The target is peptide deformylase: MALRNIRKYGDSVLRKKCREVEKIDERLVTLIKDMLETMYDADGVGLAAPQVGILKRLFIVDIGDGPLVFINPEILDTDGKQVDEEGCLSLPGKTEPVMRPNYVKARALNEKGEEFEIEAEELLARAILHEYDHLNGTLFIDRTTKK

The starting binder is a nanobody, numbered sequentially like the target: EVQLVESGGGVVQPGGSLRLSCAASGFTFSDYNMHWVRQAPGKGPEWVSSIDGYGFIKLYADSVKGRFTISRDNSKNTLYLQMNSLRPEDTALYYCARTEDNYINSMSDLDAIDYSSQGTLVTVSS

Here is the predicted structure of the unmutated complex.
């Protein structure tokens, strides 16, 4: 396991659309382990593959209940709304209030290639949607109104 | 294949109302900001309204504020524009457009359009 460099705002990799993972092999499992170590070292609650320079549809989240791995995620449903401050490991020192749904239903593969569905609320819903955005080149600052 | 197909245009009297629809297919609709743009005869394109992927942020050109309402139904992959209190100067070809899910802003949204519909004519005349 090794720490990976977190790409910072202004790096074009953060604006690209990620490609689906075609094969869950040893290299991908190693990437996931490195991303977990990198996320925890930086005191983050989520990290997406493009933030470490890898344009694959993969992210991880841990809001305190253990890590969840999302490979080729799909957002099946969202509902409600919430407003809270968001930050991002790729934009250190920046926070903004972001409105998001307060409920999300998602489907993905885990690191073993097994499909799962999850219904999440509040902070976990926010984290999932924040990391999902990275896979499409969307940053949390894109979801606020500014002049 | 990305497709945007609009409907609901027509001829209406001043003060009247129309509702435009834009059916989307071939992409994950909720991932994209969506827009209405119009082009009056002899004029360049004019941004009308925008809505974010969640349907939470709605922006309007000053010329239509209070009269037009943008909305989306992500379960039906459909974008809407409710046009009330129509005026002759609203006469134009109206089309829907998408942009990548990035910061929503009236001017930057026009520059970032990657797909648009063919357009539906709205004529406001007595």
């Amino acid at each position: 396991m090794a720490l990976r460099n977190i790409r910072k705002y202004g790096d074009s990799v953060l604006r690209k659309k990620c490609r689906e993972v075609e094969k869950i092999d040893e290299r991908l499992v190693t990437l996931i382990k490195d991303m977990l170590e990198t996320m925890y070292d930086a005191d983050g609650v989520g990290l997406a593959a493009p933030q470490v320079g890898i344009l694959k549809r993969l992210f991880i989240v841990d809001i305190g209940d253990g890590p969840l791995v999302f490979i080729n995620p799909e957002i099946l449903d969202t509902d409600g709304k919430q407003v809270d401050e968001e930050g991002c490991l790729s934009l250190p020192g920046k926070t903004e209030p972001v409105m998001r749904p307060n409920y999300v239903k998602a489907r993905a593969l885990n690191e073993k290639g097994e499909e799962f569905e999850i219904e999440a609320e509040e902070l976990l819903a926010r984290a999932i949607l924040h990391e999902y955005d990275h896979l499409n080149g969307t940053l949390f600052i894109d979801r606020t109104t500014k002049k | 294949e990305v497709q945007l197909v609009e409907s609901g245009g027509g001829v209406v009297q001043p003060g009247g109302s129309l509702r435009l629809s834009c059916a989307a297919s071939g992409f994950t609709f909720s991932d994209y900001n969506m827009h209405w743009v119009r082009q009056a005869p002899g004029k360049g394109p004019e941004w009308v309204s925008s809505i974010d992927g969640y349907g939470f942020i709605k922006l309007y050109a000053d010329s239509v504020k209070g009269r037009f309402t943008i909305s989306r139904d992500n379960s039906k992959n459909t974008l809407y524009l409710q046009m009330n209190s129509l005026r002759p100067e609203d006469t134009a070809l109206y089309y829907c457009a998408r942009t990548e899910d990035n910061y929503i802003n009236s001017m930057s949204d026009l520059d970032a359009i990657d797909y648009s519909s063919q357009g539906t004519l709205v004529t406001v005349s007595s």

All structures and binding effects described here are computed, and none has been tested by experiment.

What happens when the binder takes Asp31 to Ser and Asp101 to Ser?

The design is predicted to bind far more weakly than the start, which remains the incumbent. Asp31 had hydrogen-bonded to target Tyr132 and Asn136, while Asp101 had no steady partner. The variant has no reliable pose, perhaps because serine is too short to keep those bonds.

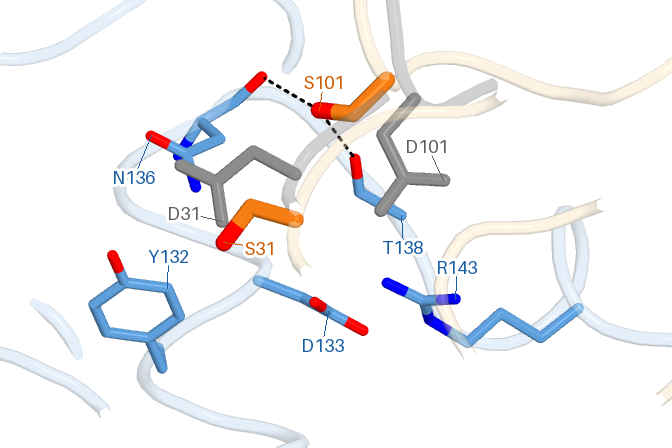
Asp31 to Ser and Asp101 to Ser, with old side chains gray, new ones orange, and target residues including Tyr132 and Asn136 blue. Throughout, dashed lines are the polar contacts of just the one model drawn; the discussion ignores those that don't recur across predictions.

What about Tyr54 to Lys with Glu100 to Leu?

This is a predicted loss, and the model cannot place the binder with confidence. Tyr54 had lain against target Arg100, Pro101 and Arg143, hydrogen-bonding to Arg100, whereas Glu100 had no stable contact. Lysine plausibly suffers from bringing positive charge near those arginines.

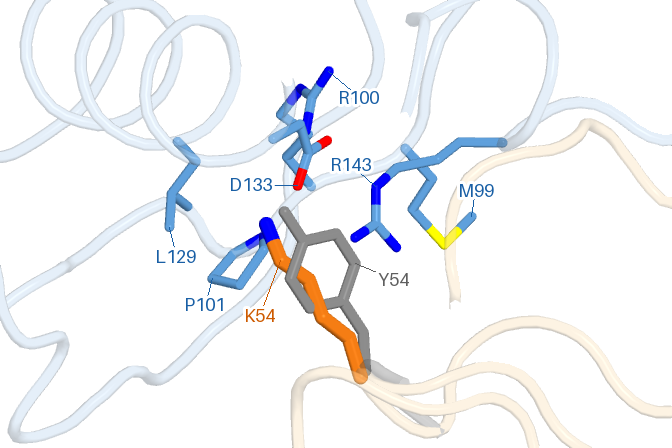
Tyr54 to Lys, overlaid on the earlier pose, with target Arg100, Pro101 and Arg143.

How do Phe56 to Ile, Asp101 to Gly and Tyr103 to Asp fare?

The design is predicted to bind more tightly and becomes the incumbent. Ile56 keeps phenylalanine's contacts with target Lys81, Met99, Arg100 and Pro101, and position 101 of the binder still lacks a steady partner. Asp103 touches target Asp142 despite their like charges, so the contacts do not explain the gain.

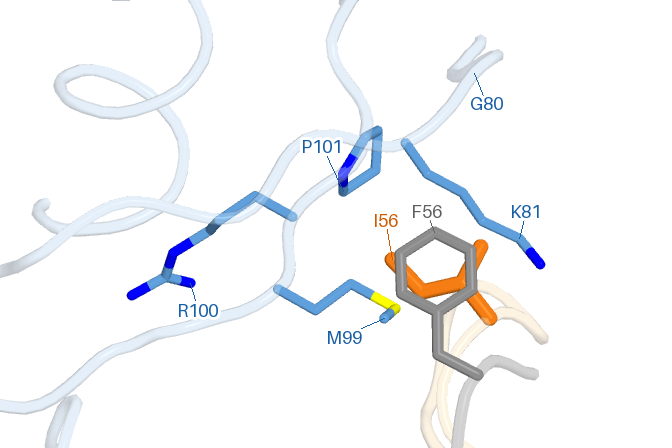
Phe56 to Ile, with target Lys81, Met99, Arg100 and Pro101.

What follows from Ile57 to Lys and Ile104 to Asn?

Binding becomes much less likely, by the model, and no dependable pose emerges. Ile57 had touched target Met99 and Arg143, while Ile104 met Arg143 and formed a backbone hydrogen bond with target Asp142. Polar replacements may pack poorly along arginine's hydrocarbon stem.

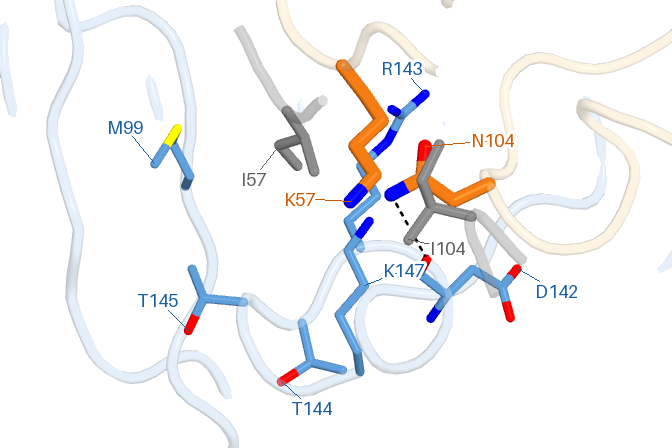
Ile104 to Asn and Ile57 to Lys, with target Met99, Asp142 and Arg143.

And Asp31 to Asn with Tyr32 to Thr?

The predicted loss is large, and the pose is unresolved. Tyr32 had only grazed target Lys17, so suspicion falls on Asp31's bonds to target Tyr132 and Asn136. Asparagine is similar in size but loses the charge and trades an acceptor for a donor.

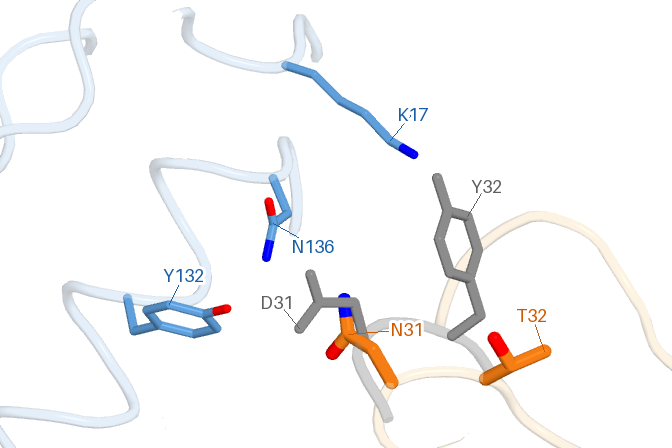
Asp31 to Asn and Tyr32 to Thr, with target Lys17, Tyr132 and Asn136.

What do Ile57 to Leu and Leu59 to Lys do?

They give a predicted gain and enter the incumbent. Leu57 leaves target Met99 and only brushes Arg143, while Lys59 gives up leucine's contact with target Thr145. The benefit may be indirect, since binder Tyr54 regains the hydrogen bond and packing with target Arg100 that the previous incumbent lacked.

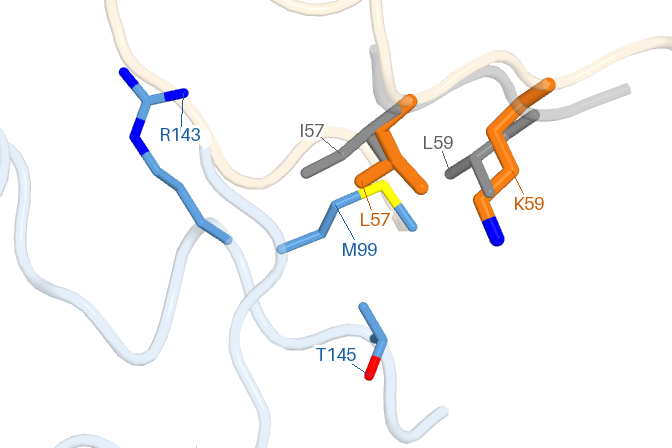
Ile57 to Leu and Leu59 to Lys, with target Met99, Arg143 and Thr145.

How does the binder respond to Asp52 to Ala, Asp103 to Glu and Ser106 to Gly?

It is predicted to bind far more weakly, with no settled pose. Alanine cannot keep Asp52's salt bridge to target Arg143, which is the likeliest cause. Asp103 had merely rested against target Asp142, and Ser106 had no steady partner.

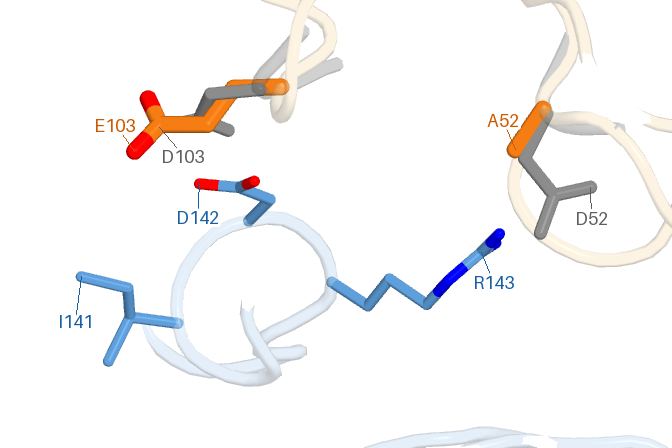
Asp103 to Glu and Asp52 to Ala, overlaid on the earlier pose, with target Asp142 and Arg143.

What comes of Ile56 to Tyr and Ile104 to Tyr?

The model expects weaker binding, in a different pose. Tyr56 leaves target Lys81 and Met99, reaches Leu129 and Tyr132, and hydrogen-bonds to Arg100 and Asp133. Binder position 104 moves from target Asp142 to Asp77 and Thr78. The larger, hydroxyl-bearing side chains may not fit the original arrangement.

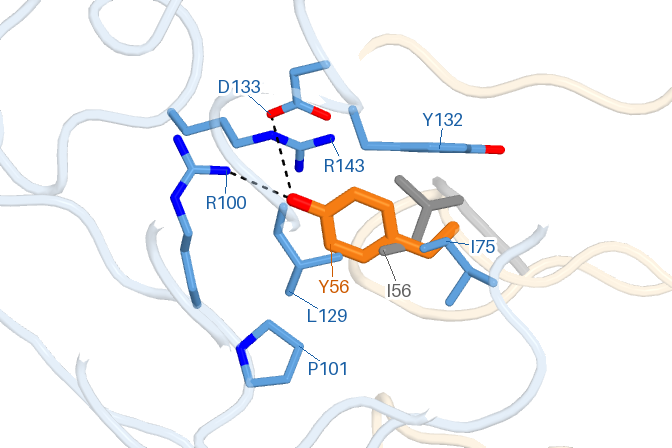
Ile56 to Tyr, with the old binder overlaid on the new pose beside target Arg100, Tyr132 and Asp133.

What about Ile56 to Phe with Leu57 to Ile?

This design is predicted to bind far more tightly and becomes the incumbent, with both starting residues back. Phe56 meets the same target residues, Lys81 and Met99 through Pro101, and its flat ring may cover them better. Ile57 has no steady contact, while binder Ile104 gains one with target Thr144. Neither substitution is tested alone.

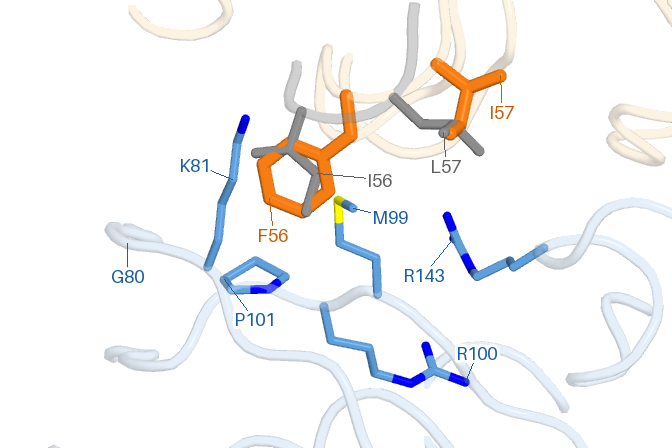
Ile56 to Phe and Leu57 to Ile, with target Lys81, Met99, Pro101 and Arg143.

How do Asp103 to Trp, Ile104 to Leu and Asn105 to Tyr compare?

They bring a large predicted loss. Trp103 and Leu104 lose their predecessors' hold on target Asp142 through Thr144, including the backbone hydrogen bond. Tyr105 still bonds to the backbone of target Thr144 but releases Lys146. This binder loop seems sensitive to side-chain shape.

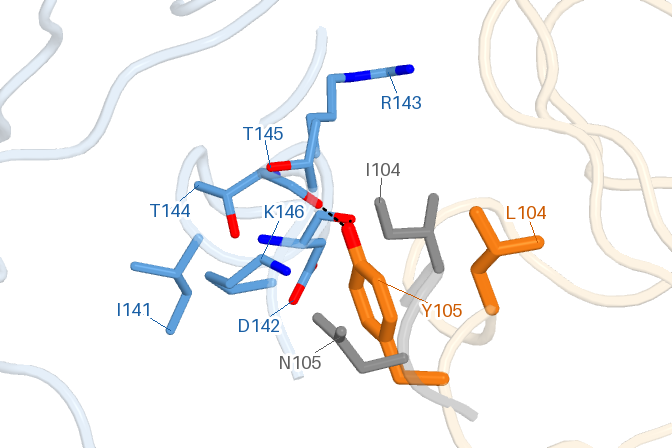
Asn105 to Tyr and Ile104 to Leu, with target Asp142 through Lys146.

What is the effect of Asp31 to Lys and Asp103 to Tyr?

The design is much less likely to bind, by the model, and its placement is uncertain. Tyr103 removes a like charge beside target Asp142 and was compatible with the starting pose. The charge reversal at binder position 31, facing target Tyr132 and Asn136, is the stronger suspect.

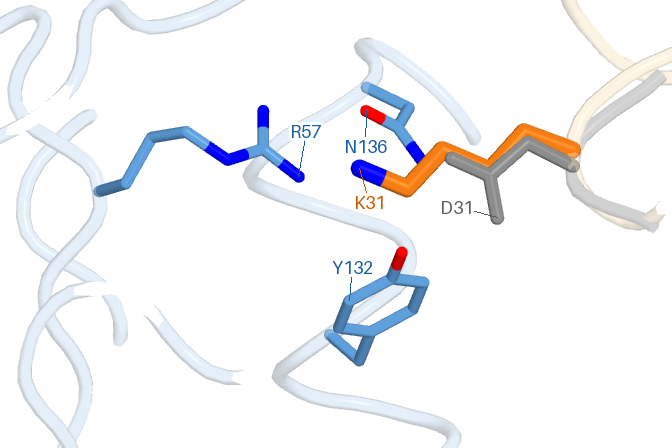
Asp31 to Lys, overlaid on the earlier pose, with target Arg57, Tyr132 and Asn136.

And Tyr54 to Asn, Phe56 to Tyr and Ile104 to Asp?

Predicted binding falls sharply, leaving no trustworthy pose. Tyr54 and Phe56 had both covered target Arg100 and Pro101, where asparagine offers less surface and an added hydroxyl may intrude. Asp104 could also repel target Asp142, isoleucine's backbone partner.

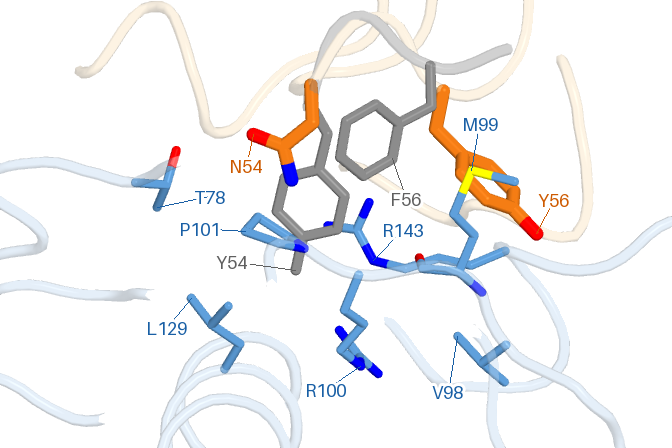
Phe56 to Tyr and Tyr54 to Asn, overlaid on the earlier pose, with target Met99, Arg100 and Pro101.

What happens with Asp31 to Phe, Tyr54 to Gln and Asn105 to Tyr?

The model predicts far weaker binding and finds no convincing pose. The replaced residues had hydrogen-bonded to separate target regions: Tyr132 and Asn136, Arg100, and the backbone of Thr144 and Lys146. Disrupting any of these could contribute.

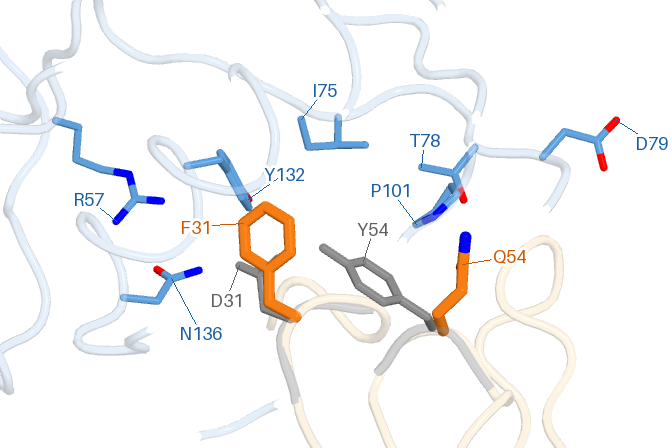
Tyr54 to Gln and Asp31 to Phe, overlaid on the earlier pose, with target Pro101, Tyr132 and Asn136.

How do Tyr32 to Glu, Asp103 to Gly and Ile104 to Val fare?

The result is a predicted loss. Glu32 turns a packing contact with target Lys17 into a salt bridge, but Gly103 leaves target Asp142 and Val104 scarcely reaches it. Binder Asn102 and Asn105 also lose hydrogen bonds to target Thr138 and Thr144, respectively. The loosened loop apparently outweighs the new charge pair.

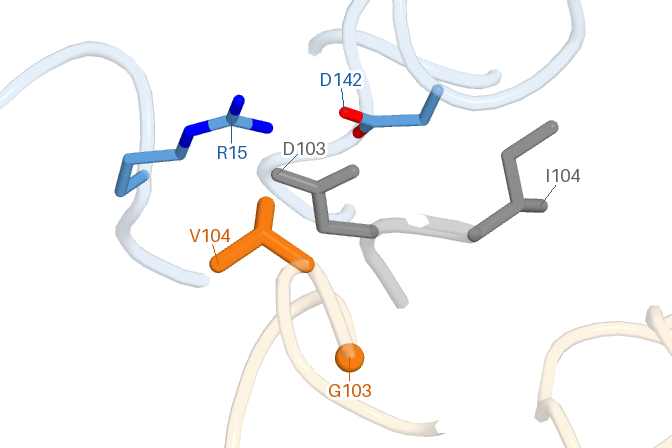
Ile104 to Val and Asp103 to Gly, with the old binder overlaid on the new pose beside target Arg15 and Asp142.

What about Asp31 to Lys with Ile104 to Pro?

The design is predicted to bind far more weakly, and its pose shifts. Lys31 bonds to the backbone of target Ile75 instead of to Tyr132 and Asn136. Pro104 touches target Thr138, Asp142 and Arg143 but loses the backbone bond to Asp142, consistent with proline's lack of an amide hydrogen.

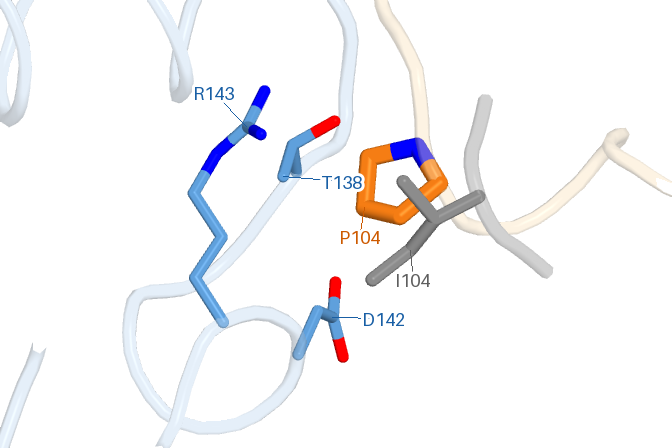
Ile104 to Pro, with the old binder overlaid on the new pose beside target Thr138, Asp142 and Arg143.

What do Asp31 to Thr, Tyr32 to Phe and Asn105 to Asp yield?

They yield a large predicted loss, without a reliable pose. Phenylalanine retains the ring that met target Lys17, but threonine may miss target Tyr132 and Asn136. Asp105 lacks asparagine's side-chain donor, which may be needed along the target backbone at Thr144 and Lys146.

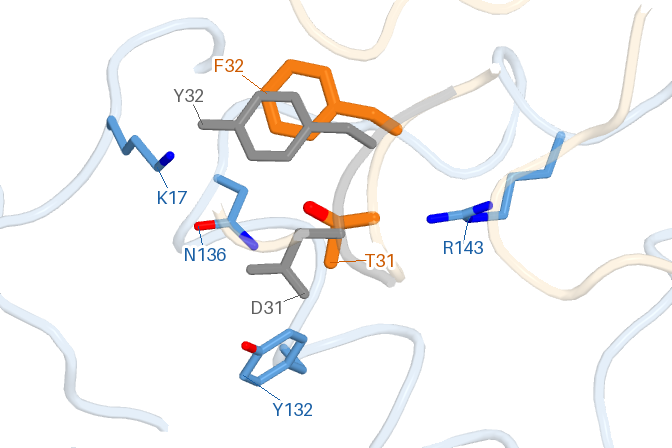
Asp31 to Thr and Tyr32 to Phe, with target Lys17, Tyr132 and Asn136.

And Asp31 to Trp with Phe56 to Leu?

By the model, binding is much less likely and the pose is undetermined. Bulky tryptophan probably cannot reproduce aspartate's bonds to target Tyr132 and Asn136. Leucine may also cover target Met99 through Pro101 less well than phenylalanine.

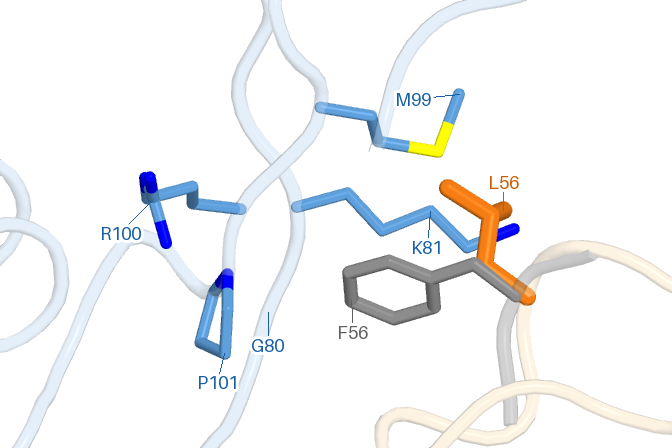
Phe56 to Leu, overlaid on the earlier pose, with target Lys81, Met99, Arg100 and Pro101.

What follows from Thr28 to Tyr and Asn105 to Thr?

Far weaker binding is predicted. Binder position 28 merely trades a glancing contact with target Tyr132 for one with Glu74. Thr105 loses asparagine's bonds to target Thr144 and Lys146, and neighboring Ile104 loses its bond to target Asp142 and its packing against Arg143. This suggests that Asn105 helps seat the whole loop.

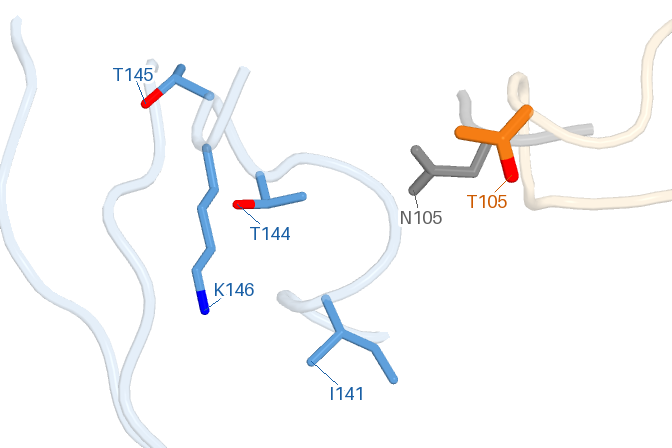
Asn105 to Thr, with target Thr144, Thr145 and Lys146.

Which design comes out best? It is the last incumbent: EVQLVESGGGVVQPGGSLRLSCAASGFTFSDYNMHWVRQAPGKGPEWVSSIDGYGFIKKYADSVKGRFTISRDNSKNTLYLQMNSLRPEDTALYYCARTEGNDINSMSDLDAIDYSSQGTLVTVSS

It differs from the start by Leu59 to Lys, Asp101 to Gly and Tyr103 to Asp, and is predicted to bind far more tightly, with a confidently modeled interface. None of these substitutions is tested alone, and their own contacts do not explain the gain.

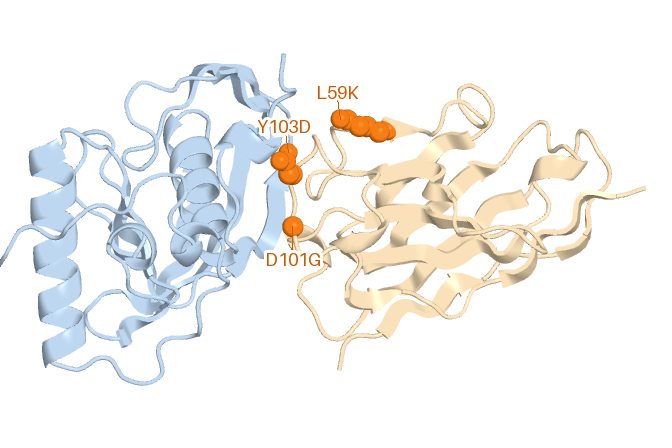
The final complex, with the target pale blue, the binder pale orange and side chains that differ from the start as orange spheres.

What does this target want from a binder?

The predictions favor Asp31 for hydrogen bonds to target Tyr132 and Asn136, and Asp52 for a salt bridge to target Arg143. They favor the aromatic rings of Tyr54 and Phe56 over target Arg100 and Pro101, although isoleucine at 56 holds the same contacts as phenylalanine. In the binder's long loop, Asn102 bonds to target Thr138, while branched, nonpolar Ile104 and the amide of Asn105 hold the target from Asp142 to Lys146, largely through its backbone.

Because substitutions come in groups, individual preferences are inferences. Still, every design that replaces Asp31, Asp52, Tyr54, Ile104 or Asn105 is a predicted loss. The predictions argue against positive charge at binder positions 31 and 54, and against assuming that close relatives, such as asparagine at 31 or leucine and valine at 104, will serve equally well.